# Designing a minibinder against the endoribonuclease YbeY

The target is YbeY, an endoribonuclease from Gemmatimonadota bacteria.

Target sequence: MTSSATASSARSSARTPRTRTADPRSAVTVAGRRLPLPAARVRAVVEAVLRGERRAAQLSVTFVGRDRMRRLNAEYKGHDRPTDVLAFALPLPGGGLAGDVYVCAWVAAREAARRRLPARQELVRLVVHGTLHVLGWDHPEDDTRERSPMWRRQERYVARLA

The site combines arginines with nonpolar surface. One target helix presents Ala105, Trp106, Ala109, Arg110 and Ala113, then leads through the Arg116–Pro118 loop to Ala119, Arg120 and Leu123. Arg33, Arg34, Arg66 and Arg70 add further positive charge.

Starting binder, a helical protein of 92 residues: MKSELEKILEELEKKLEEAKKVKNDEDREDILQEIFFKLQDVAQKYPDIYEQLRKAFQEQDKADEKKGEELEIALDVVIEIKEEMIEKLKKQ

Computed backbone of the complex, before any changes:
């Protein structure tokens, strides 16, 4: 997790309406071509984090390529390069919460190799990280990030879910 | 009789050829991403390959700001790892 971002843009919506049939307050949509994790696995991770945080949200998790992530990162953070995860929270009318999490699997594989970790574990970490950001967690941007309460919370989820 | 590793390498070669032929950059990137995840899985079973993969990704860090080079980098990485694995298979 080299960077994360939170934006208030409402234009980052899912391609399909989030359903209300499973849980009227929560819905998880997973998108992307050639998903690096089964969609059911990604949904289970997000749902476990939502349950653990005792929160409801309408979340999308989209796996994107380097070019799309580069564009998002440039628009939000001003960096013309891909990053591993970006997260955007959108408060909804009536007190609900929506959010979009974008994961670049290419960057995730690179980070997993650098850290000598299974790539699937790194993907789970990024999904957890993005979900926590949507829920309002934050961390410092400097080298103290891994000592933050958010990082510790994240790693407990990763230990159970990866 | 082909080993598990030889079968994996043959699969990777087929995917790399597919990546060369697709016209859509996002489709190509999806295939290359799949290749690198598979290489990461292979590296978990073959620790000496892990160091080569780590070095290759360090070079990709340097190239991330250079649009359009990911296919060439992926090709180089797969070729180098394939050649090393083939050499190991000859010694068995």
């Amino acid at each position: 997790m080299t960077s994360s971002a939170t934006a208030s843009s409402a234009r980052s919506s899912a391609r399909t309406p989030r359903t209300r049939t499973a849980d009227p307050r929560s819905a998880v949509t997973v998108a992307g071509r050639r998903l690096p994790l089964p969609a059911a696995r990604v949904r289970a991770v997000v749902e476990a984090v939502l349950r653990g945080e005792r929160r409801a949200a309408q979340l999308s998790v989209t796996f994107v390529g380097r070019d799309r992530m580069r564009r998002l990162n440039a628009e939000y953070k001003g960096h013309d390069r891909p990053t591993d995860v970006l997260a955007f929270a959108l408060p909804l009318p009536g007190g609900g919460l929506a959010g979009d999490v974008y994961v670049c699997a290419w960057v995730a594989a690179r980070e997993a190799a650098r850290r000598r970790l299974p790539a699937r574990q790194e993907l789970v970490r990024l999904v957890v990280h993005g979900t926590l950001h949507v829920l309002g967690w934050d961390h410092p941007e400097d080298d103290t990030r891994e000592r933050s309460p958010m990082w510790r919370r994240q790693e407990r989820y990763v230990a159970r879910l990866a | 009789m082909k080993s598990e590793l030889e079968k994996i390498l043959e699969e990777l070669e087929k995917k790399l050829e597919e990546a060369k032929k697709v016209k859509n950059d996002e489709d190509r990137e999806d295939i290359l991403q799949e290749i690198f995840f598979k290489l990461q899985d292979v590296a978990q079973k073959y620790p000496d390959i892990y160091e080569q993969l780590r070095k290759a990704f360090q070079e990709q860090d340097k190239a991330d700001e250079k649009k359009g080079e990911e296919l060439e980098i992926a090709l180089d990485v797969v070729i180098e790892i394939k050649e090393e694995m083939i050499e190991k298979l000859k010694k068995q």

All structures and binding effects here are computed, and none has been tested experimentally. Each mutant is built on the best design so far and compared with it. Mutations are always in the binder.

## 1. Asp27Asn

The binder's Asp27, in helix 2, forms a salt bridge with the target's Arg33. What is the verdict on Asp27Asn?

Detrimental, by prediction, and the starting design stays. The mutant has no reliable modeled placement. The lost charge may matter in this particular design, but no structure confirms it.

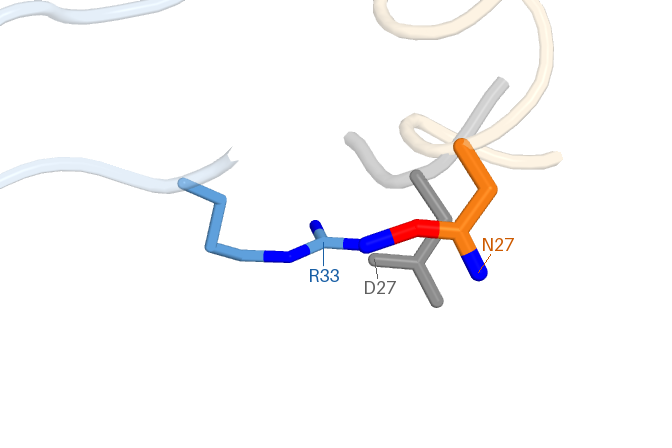
Asp27Asn beside Arg33, with the old side chain in gray, the new one in orange and target residues in blue. The close-ups each come from a single predicted structure, whose polar contacts are dashed; the description keeps to bonds found in a majority of the models.

## 2. Gln33Glu and Asp61Asn

The binder's Gln33, in helix 2, rests against the target's Ala105 and hydrogen-bonds to the Trp106 backbone. Asp61, in helix 3, pairs with the target's Arg110. Which way does binding move with Gln33Glu and Asp61Asn?

Downward, in the prediction, and both are dropped. The complex is too uncertain to inspect. Partly burying a charge at position 33 or losing the salt bridge at 61 could be responsible.

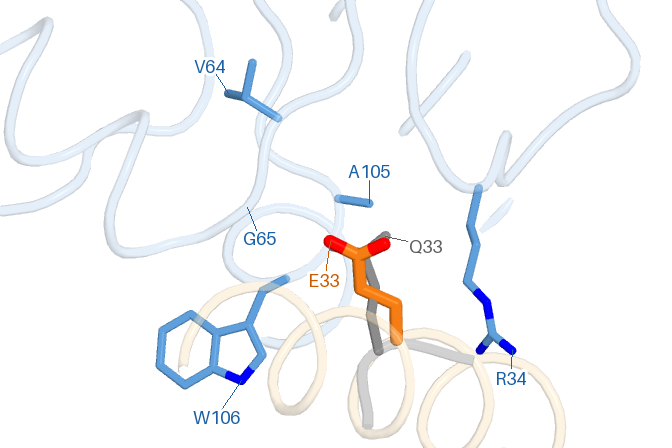
Gln33Glu with the target's Arg34, Ala105 and Trp106.

## 3. Asp41Asn and Asp61Arg

The binder's Asp41, in helix 2, and Asp61 form salt bridges with the target's Arg120 and Arg110, respectively. True or false: Asp41Asn with Asp61Arg costs some binding.

True, binding is predicted to fall, and neither is kept. No dependable pose emerges. Neutralizing one acid and reversing the other's charge probably suits these arginines poorly.

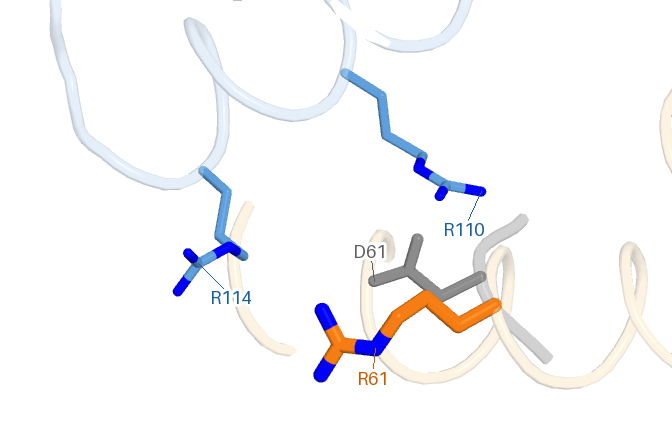
Asp61Arg near the target's Arg110 and Arg114.

## 4. Gln60Leu

The binder's Gln60, in helix 3, only grazes the target's Trp106 and Arg110. Is Gln60Leu a downgrade from the best design so far?

No, it is a large predicted upgrade and is carried forward. Leu60 itself merely brushes Trp106, but the binder's Glu29 gains contact with that ring and a salt bridge to Arg66, while Glu26's backbone hydrogen-bonds to Arg33. Leucine may steady the helix or the bundle; its own contacts do not explain the gain.

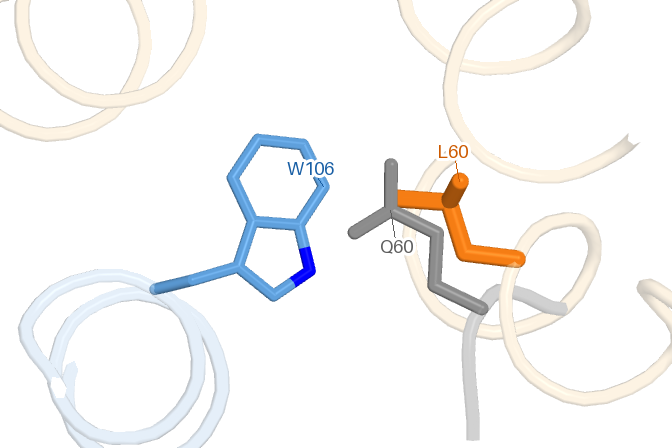
Gln60Leu beside the target's Trp106.

## 5. Glu29Gln and Gln44Val

In helix 2, Glu29 lies against the target's Gly65, Arg66 and Trp106, holding Arg66 by a salt bridge and a hydrogen bond to its backbone. Gln44 touches the target's Pro118. Do Glu29Gln and Gln44Val make binding tighter?

No, predicted binding is much weaker, and both are discarded. The binder cannot be placed with confidence. The missing charge is one suspect, and valine's poor fit to helices is another.

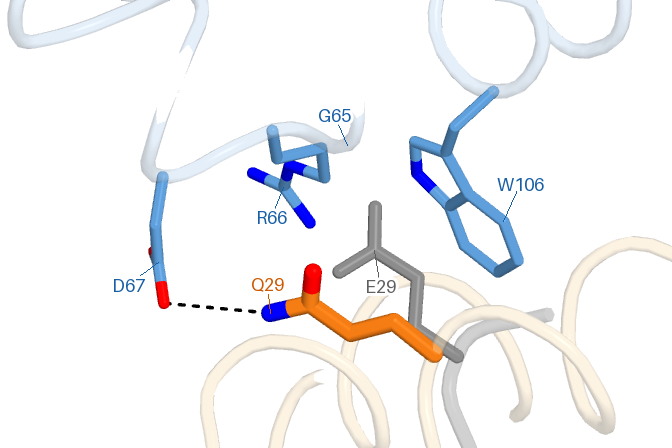
Glu29Gln with the target's Gly65, Arg66, Asp67 and Trp106.

## 6. Gln33Asn

The binder's Gln33 now contacts the target's Ala105 and Trp106, still bonding to the latter's backbone. What is the verdict on Gln33Asn?

The prediction is unfavorable, so glutamine stays. Asn33 touches the same residues but hydrogen-bonds to Arg110 instead, and the binder's Leu32 and Phe36 lose contact with Trp106. Glutamine's reach and neutral amide seem to suit this spot.

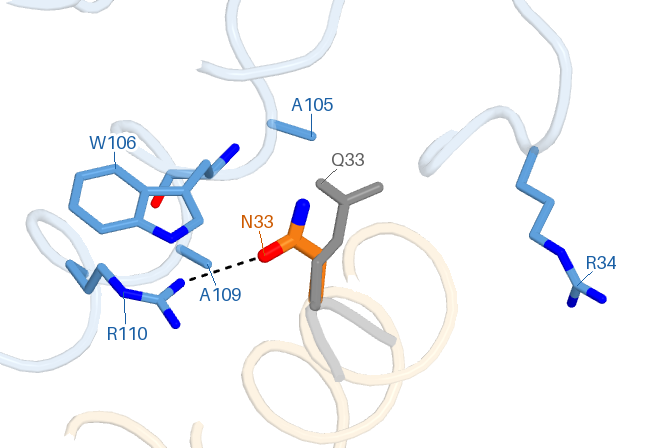
Gln33Asn with the target's Ala105, Trp106 and Arg110.

## 7. Glu26Arg and Leu32Arg

In helix 2, Glu26 holds the target's Arg33 through packing, a salt bridge and a backbone hydrogen bond. Leu32 leans on the target's Trp106. Where does binding go with Glu26Arg and Leu32Arg?

Steeply downward, by prediction, and the pair is set aside. No trustworthy pose is found. The target's arginines probably repel the added positive charge, and losing leucine's packing may add to the cost.

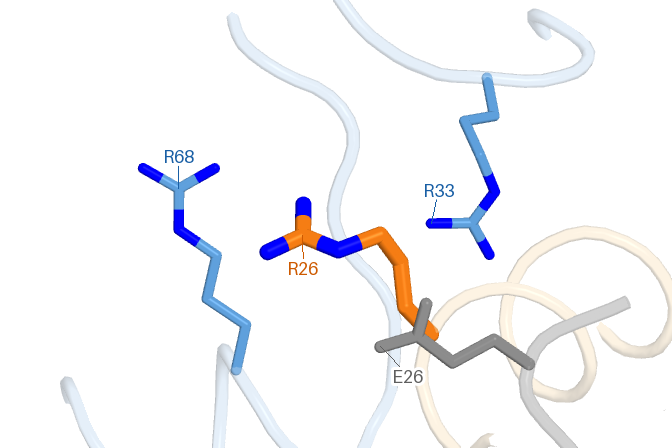
Glu26Arg near the target's Arg33 and Arg68, with the mutant overlaid on the earlier design's pose.

## 8. Glu26Lys and Phe57Glu

Glu26 still pairs with the target's Arg33, while the binder's Phe57, in helix 3, covers Arg110 and Ala113. True or false: Glu26Lys with Phe57Glu sacrifices binding.

True, the predicted loss is large, and neither is retained. The binder's placement is unresolved. Lysine would face a like charge and glutamate would replace a ring on largely nonpolar surface, so either could be costly.

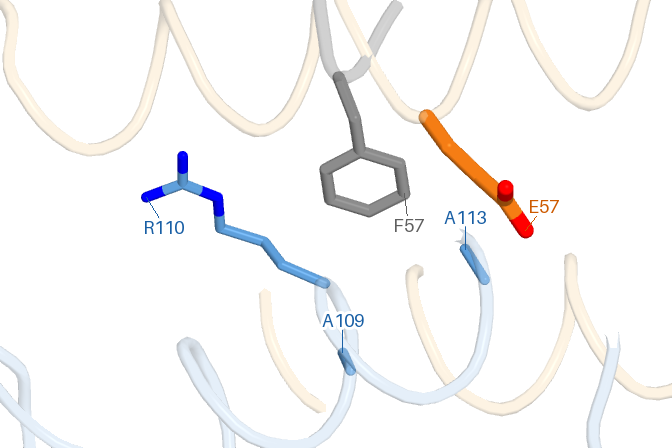
Phe57Glu near the target's Ala109, Arg110 and Ala113, with the mutant overlaid on the earlier design's pose.

## 9. Glu34Asp and Asp41Leu

In helix 2, Glu34 forms a salt bridge with the target's Arg34. Asp41 now only skims the target's Pro118 and Ala119. Should Glu34Asp with Asp41Leu count as a downgrade?

Yes, a predicted downgrade, and both are dropped. Asp34 keeps the salt bridge, while Leu41 finds no lasting partner. Aspartate's lower helix propensity or the removal of an acid near the target's Arg120 might contribute, but the contacts leave the cause open.

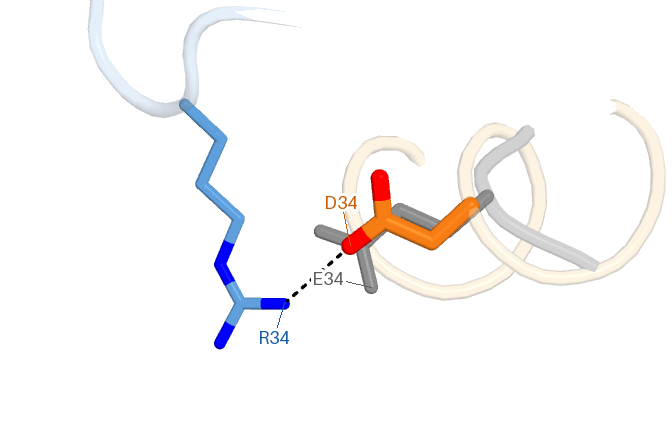
Glu34Asp beside the target's Arg34.

## 10. Glu70Gln

The binder's Glu70, in helix 4, lies against the target's Arg66 and Trp106, forms salt bridges with Arg66 and Arg110, and hydrogen-bonds to Trp106. Does Glu70Gln bind more tightly?

No, modeled binding is weaker, and glutamate stays. Gln70 keeps the packing and hydrogen-bonds to Arg66, but the salt bridges and the bond to Trp106 disappear. It seems to give up charge without offering much in exchange.

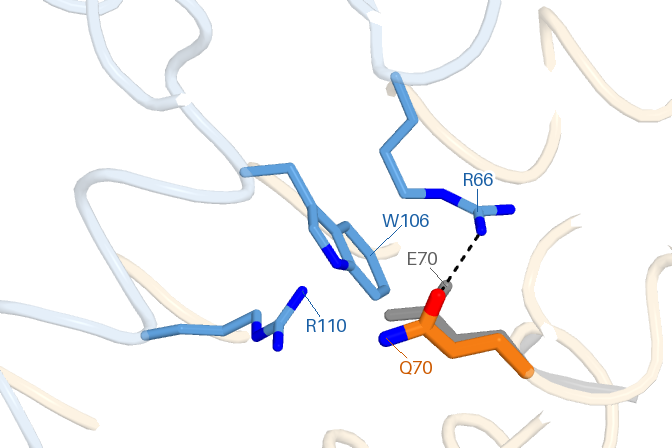
Glu70Gln with the target's Arg66, Trp106 and Arg110.

## 11. Glu18Gln and Leu60Gln

The binder's Glu18, in helix 1, pairs with the target's Arg34, and Leu60 lightly touches Trp106. What is the verdict on Glu18Gln with Leu60Gln?

Strongly detrimental, according to the prediction, and neither is kept. There is no credible pose to examine. Undoing the helpful Gln60Leu could account for much of the loss, so Glu18's importance remains unclear.

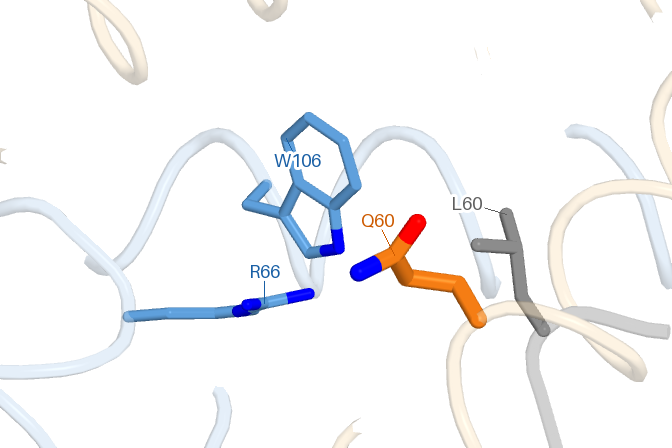
Leu60Gln near the target's Arg66 and Trp106.

## 12. Phe57Tyr

The binder's Phe57 sits against the target's Arg110 and Ala113. In which direction does Phe57Tyr move binding?

Essentially nowhere; predicted binding stays flat, and phenylalanine remains. Tyr57 keeps the contact with Arg110 but not with Ala113. An aromatic ring may be what counts here, with the hydroxyl adding no clear benefit.

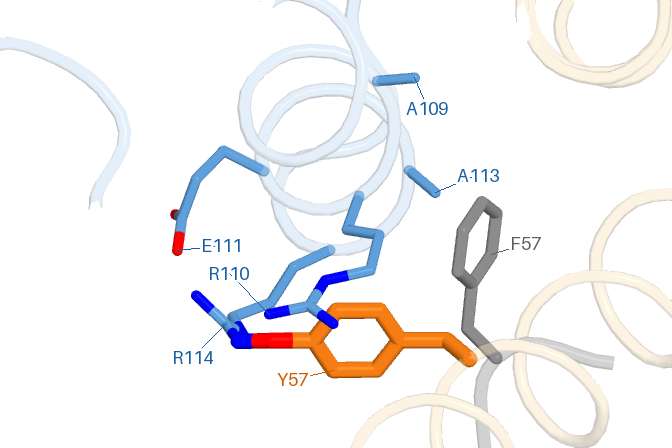
Phe57Tyr with the target's Ala109, Arg110 and Ala113.

## 13. Lys38Leu and Glu70Leu

The binder's Lys38, in helix 2, has no persistent target contact. Glu70 engages the target's Arg66, Trp106 and Arg110. True or false: Lys38Leu with Glu70Leu loses binding.

False, predicted binding improves, and both are carried forward. Leu38 also lacks a steady partner, while Leu70 nestles against Arg66 and Trp106. Nonpolar packing may repay the lost salt bridges in a way glutamine cannot. Removing lysine's positive charge could also help, so neither mutation earns sole credit.

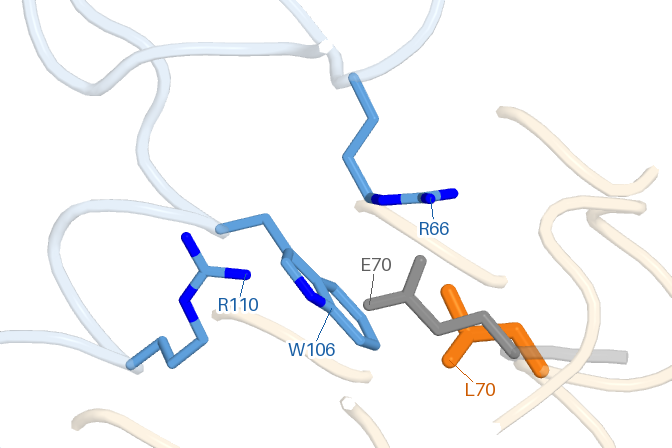
Glu70Leu with the target's Arg66, Trp106 and Arg110.

## 14. Asp27Gln and Gln40Asn

Asp27 pairs with the target's Arg33. Gln40, also in helix 2, hydrogen-bonds to the backbones of the target's Ala112 and Leu117 and touches Ala112, Ala113 and Ala119. Is Asp27Gln with Gln40Asn a step down?

No, it is a large predicted step up, and both are adopted. Gln27 makes no lasting contact. Asn40 bonds to the backbones of Leu117 and Ala119 and rests on Pro118 and Ala119. The binder's Phe37 and Asp41 gain contact with Arg120, Asp41 through a salt bridge.

The shorter amide may seat helix 2 better, although the mutations are not tested separately. Asp27's charge is evidently dispensable here, perhaps because the binder's Glu26 and Asp30 also engage Arg33.

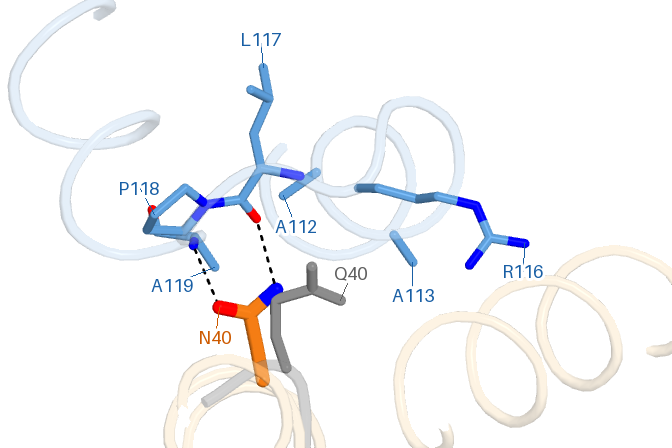
Gln40Asn with the target's Ala112, Ala113, Leu117, Pro118 and Ala119.

## 15. Leu53Val

The binder's Leu53, in helix 3, makes only glancing contact with the target's Ala113. Does Leu53Val tighten binding?

No, binding is predicted to weaken, and leucine stays. Val53 is just as peripheral, but amid other shifts the binder's Phe37 leaves Arg120 and Glu65 loses its salt bridge to Arg66. The smaller, β-branched side chain may support the helical bundle less well.

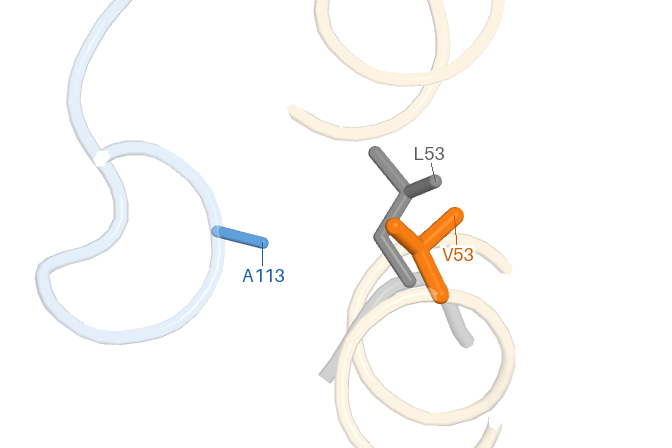
Leu53Val beside the target's Ala113.

## The resulting design

The best design overall is mutant 14, carrying Asp27Gln, Lys38Leu, Gln40Asn, Gln60Leu and Glu70Leu. It is predicted to bind far better than the starting binder, with a confidently modeled interface.

Final sequence: MKSELEKILEELEKKLEEAKKVKNDEQREDILQEIFFLLNDVAQKYPDIYEQLRKAFQELDKADEKKGELLEIALDVVIEIKEEMIEKLKKQ

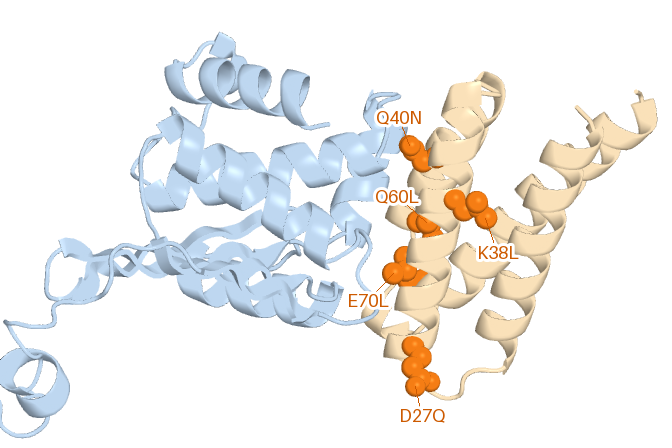
The whole final complex, with the target in pale blue, the binder in pale orange and side chains that differ from the start as orange spheres.

## What this target wants from a binder

The predictions favor a nonpolar center. The binder's Leu32, Phe36, Leu70 and Leu71 gather around the target's Trp106, while Phe37 covers Ala105, Ala109, Ala119 and Leu123. Position 57 accepts either phenylalanine or tyrosine against Arg110. Leucine is preferred at 53 and 60 despite little direct contact.

Neutral amides reach the target's backbone: glutamine at 33 and, in the best combination found, asparagine at 40.

Around this center, the models favor acids facing the target's arginines: Glu26 and Asp30 at Arg33, Glu18 and Glu34 at Arg34, Glu29 and Glu65 near Arg66, Asp61 at Arg110 and Asp41 at Arg120. Evidence for most is structural or comes from paired mutations, and the best design does without acids at 27 and 70.

The predictions argue against adding positive charge opposite these arginines, shortening Gln33 or Leu53, and replacing the nonpolar side chains at 32 and 57 with charged ones, though those charge changes appear only in double mutants.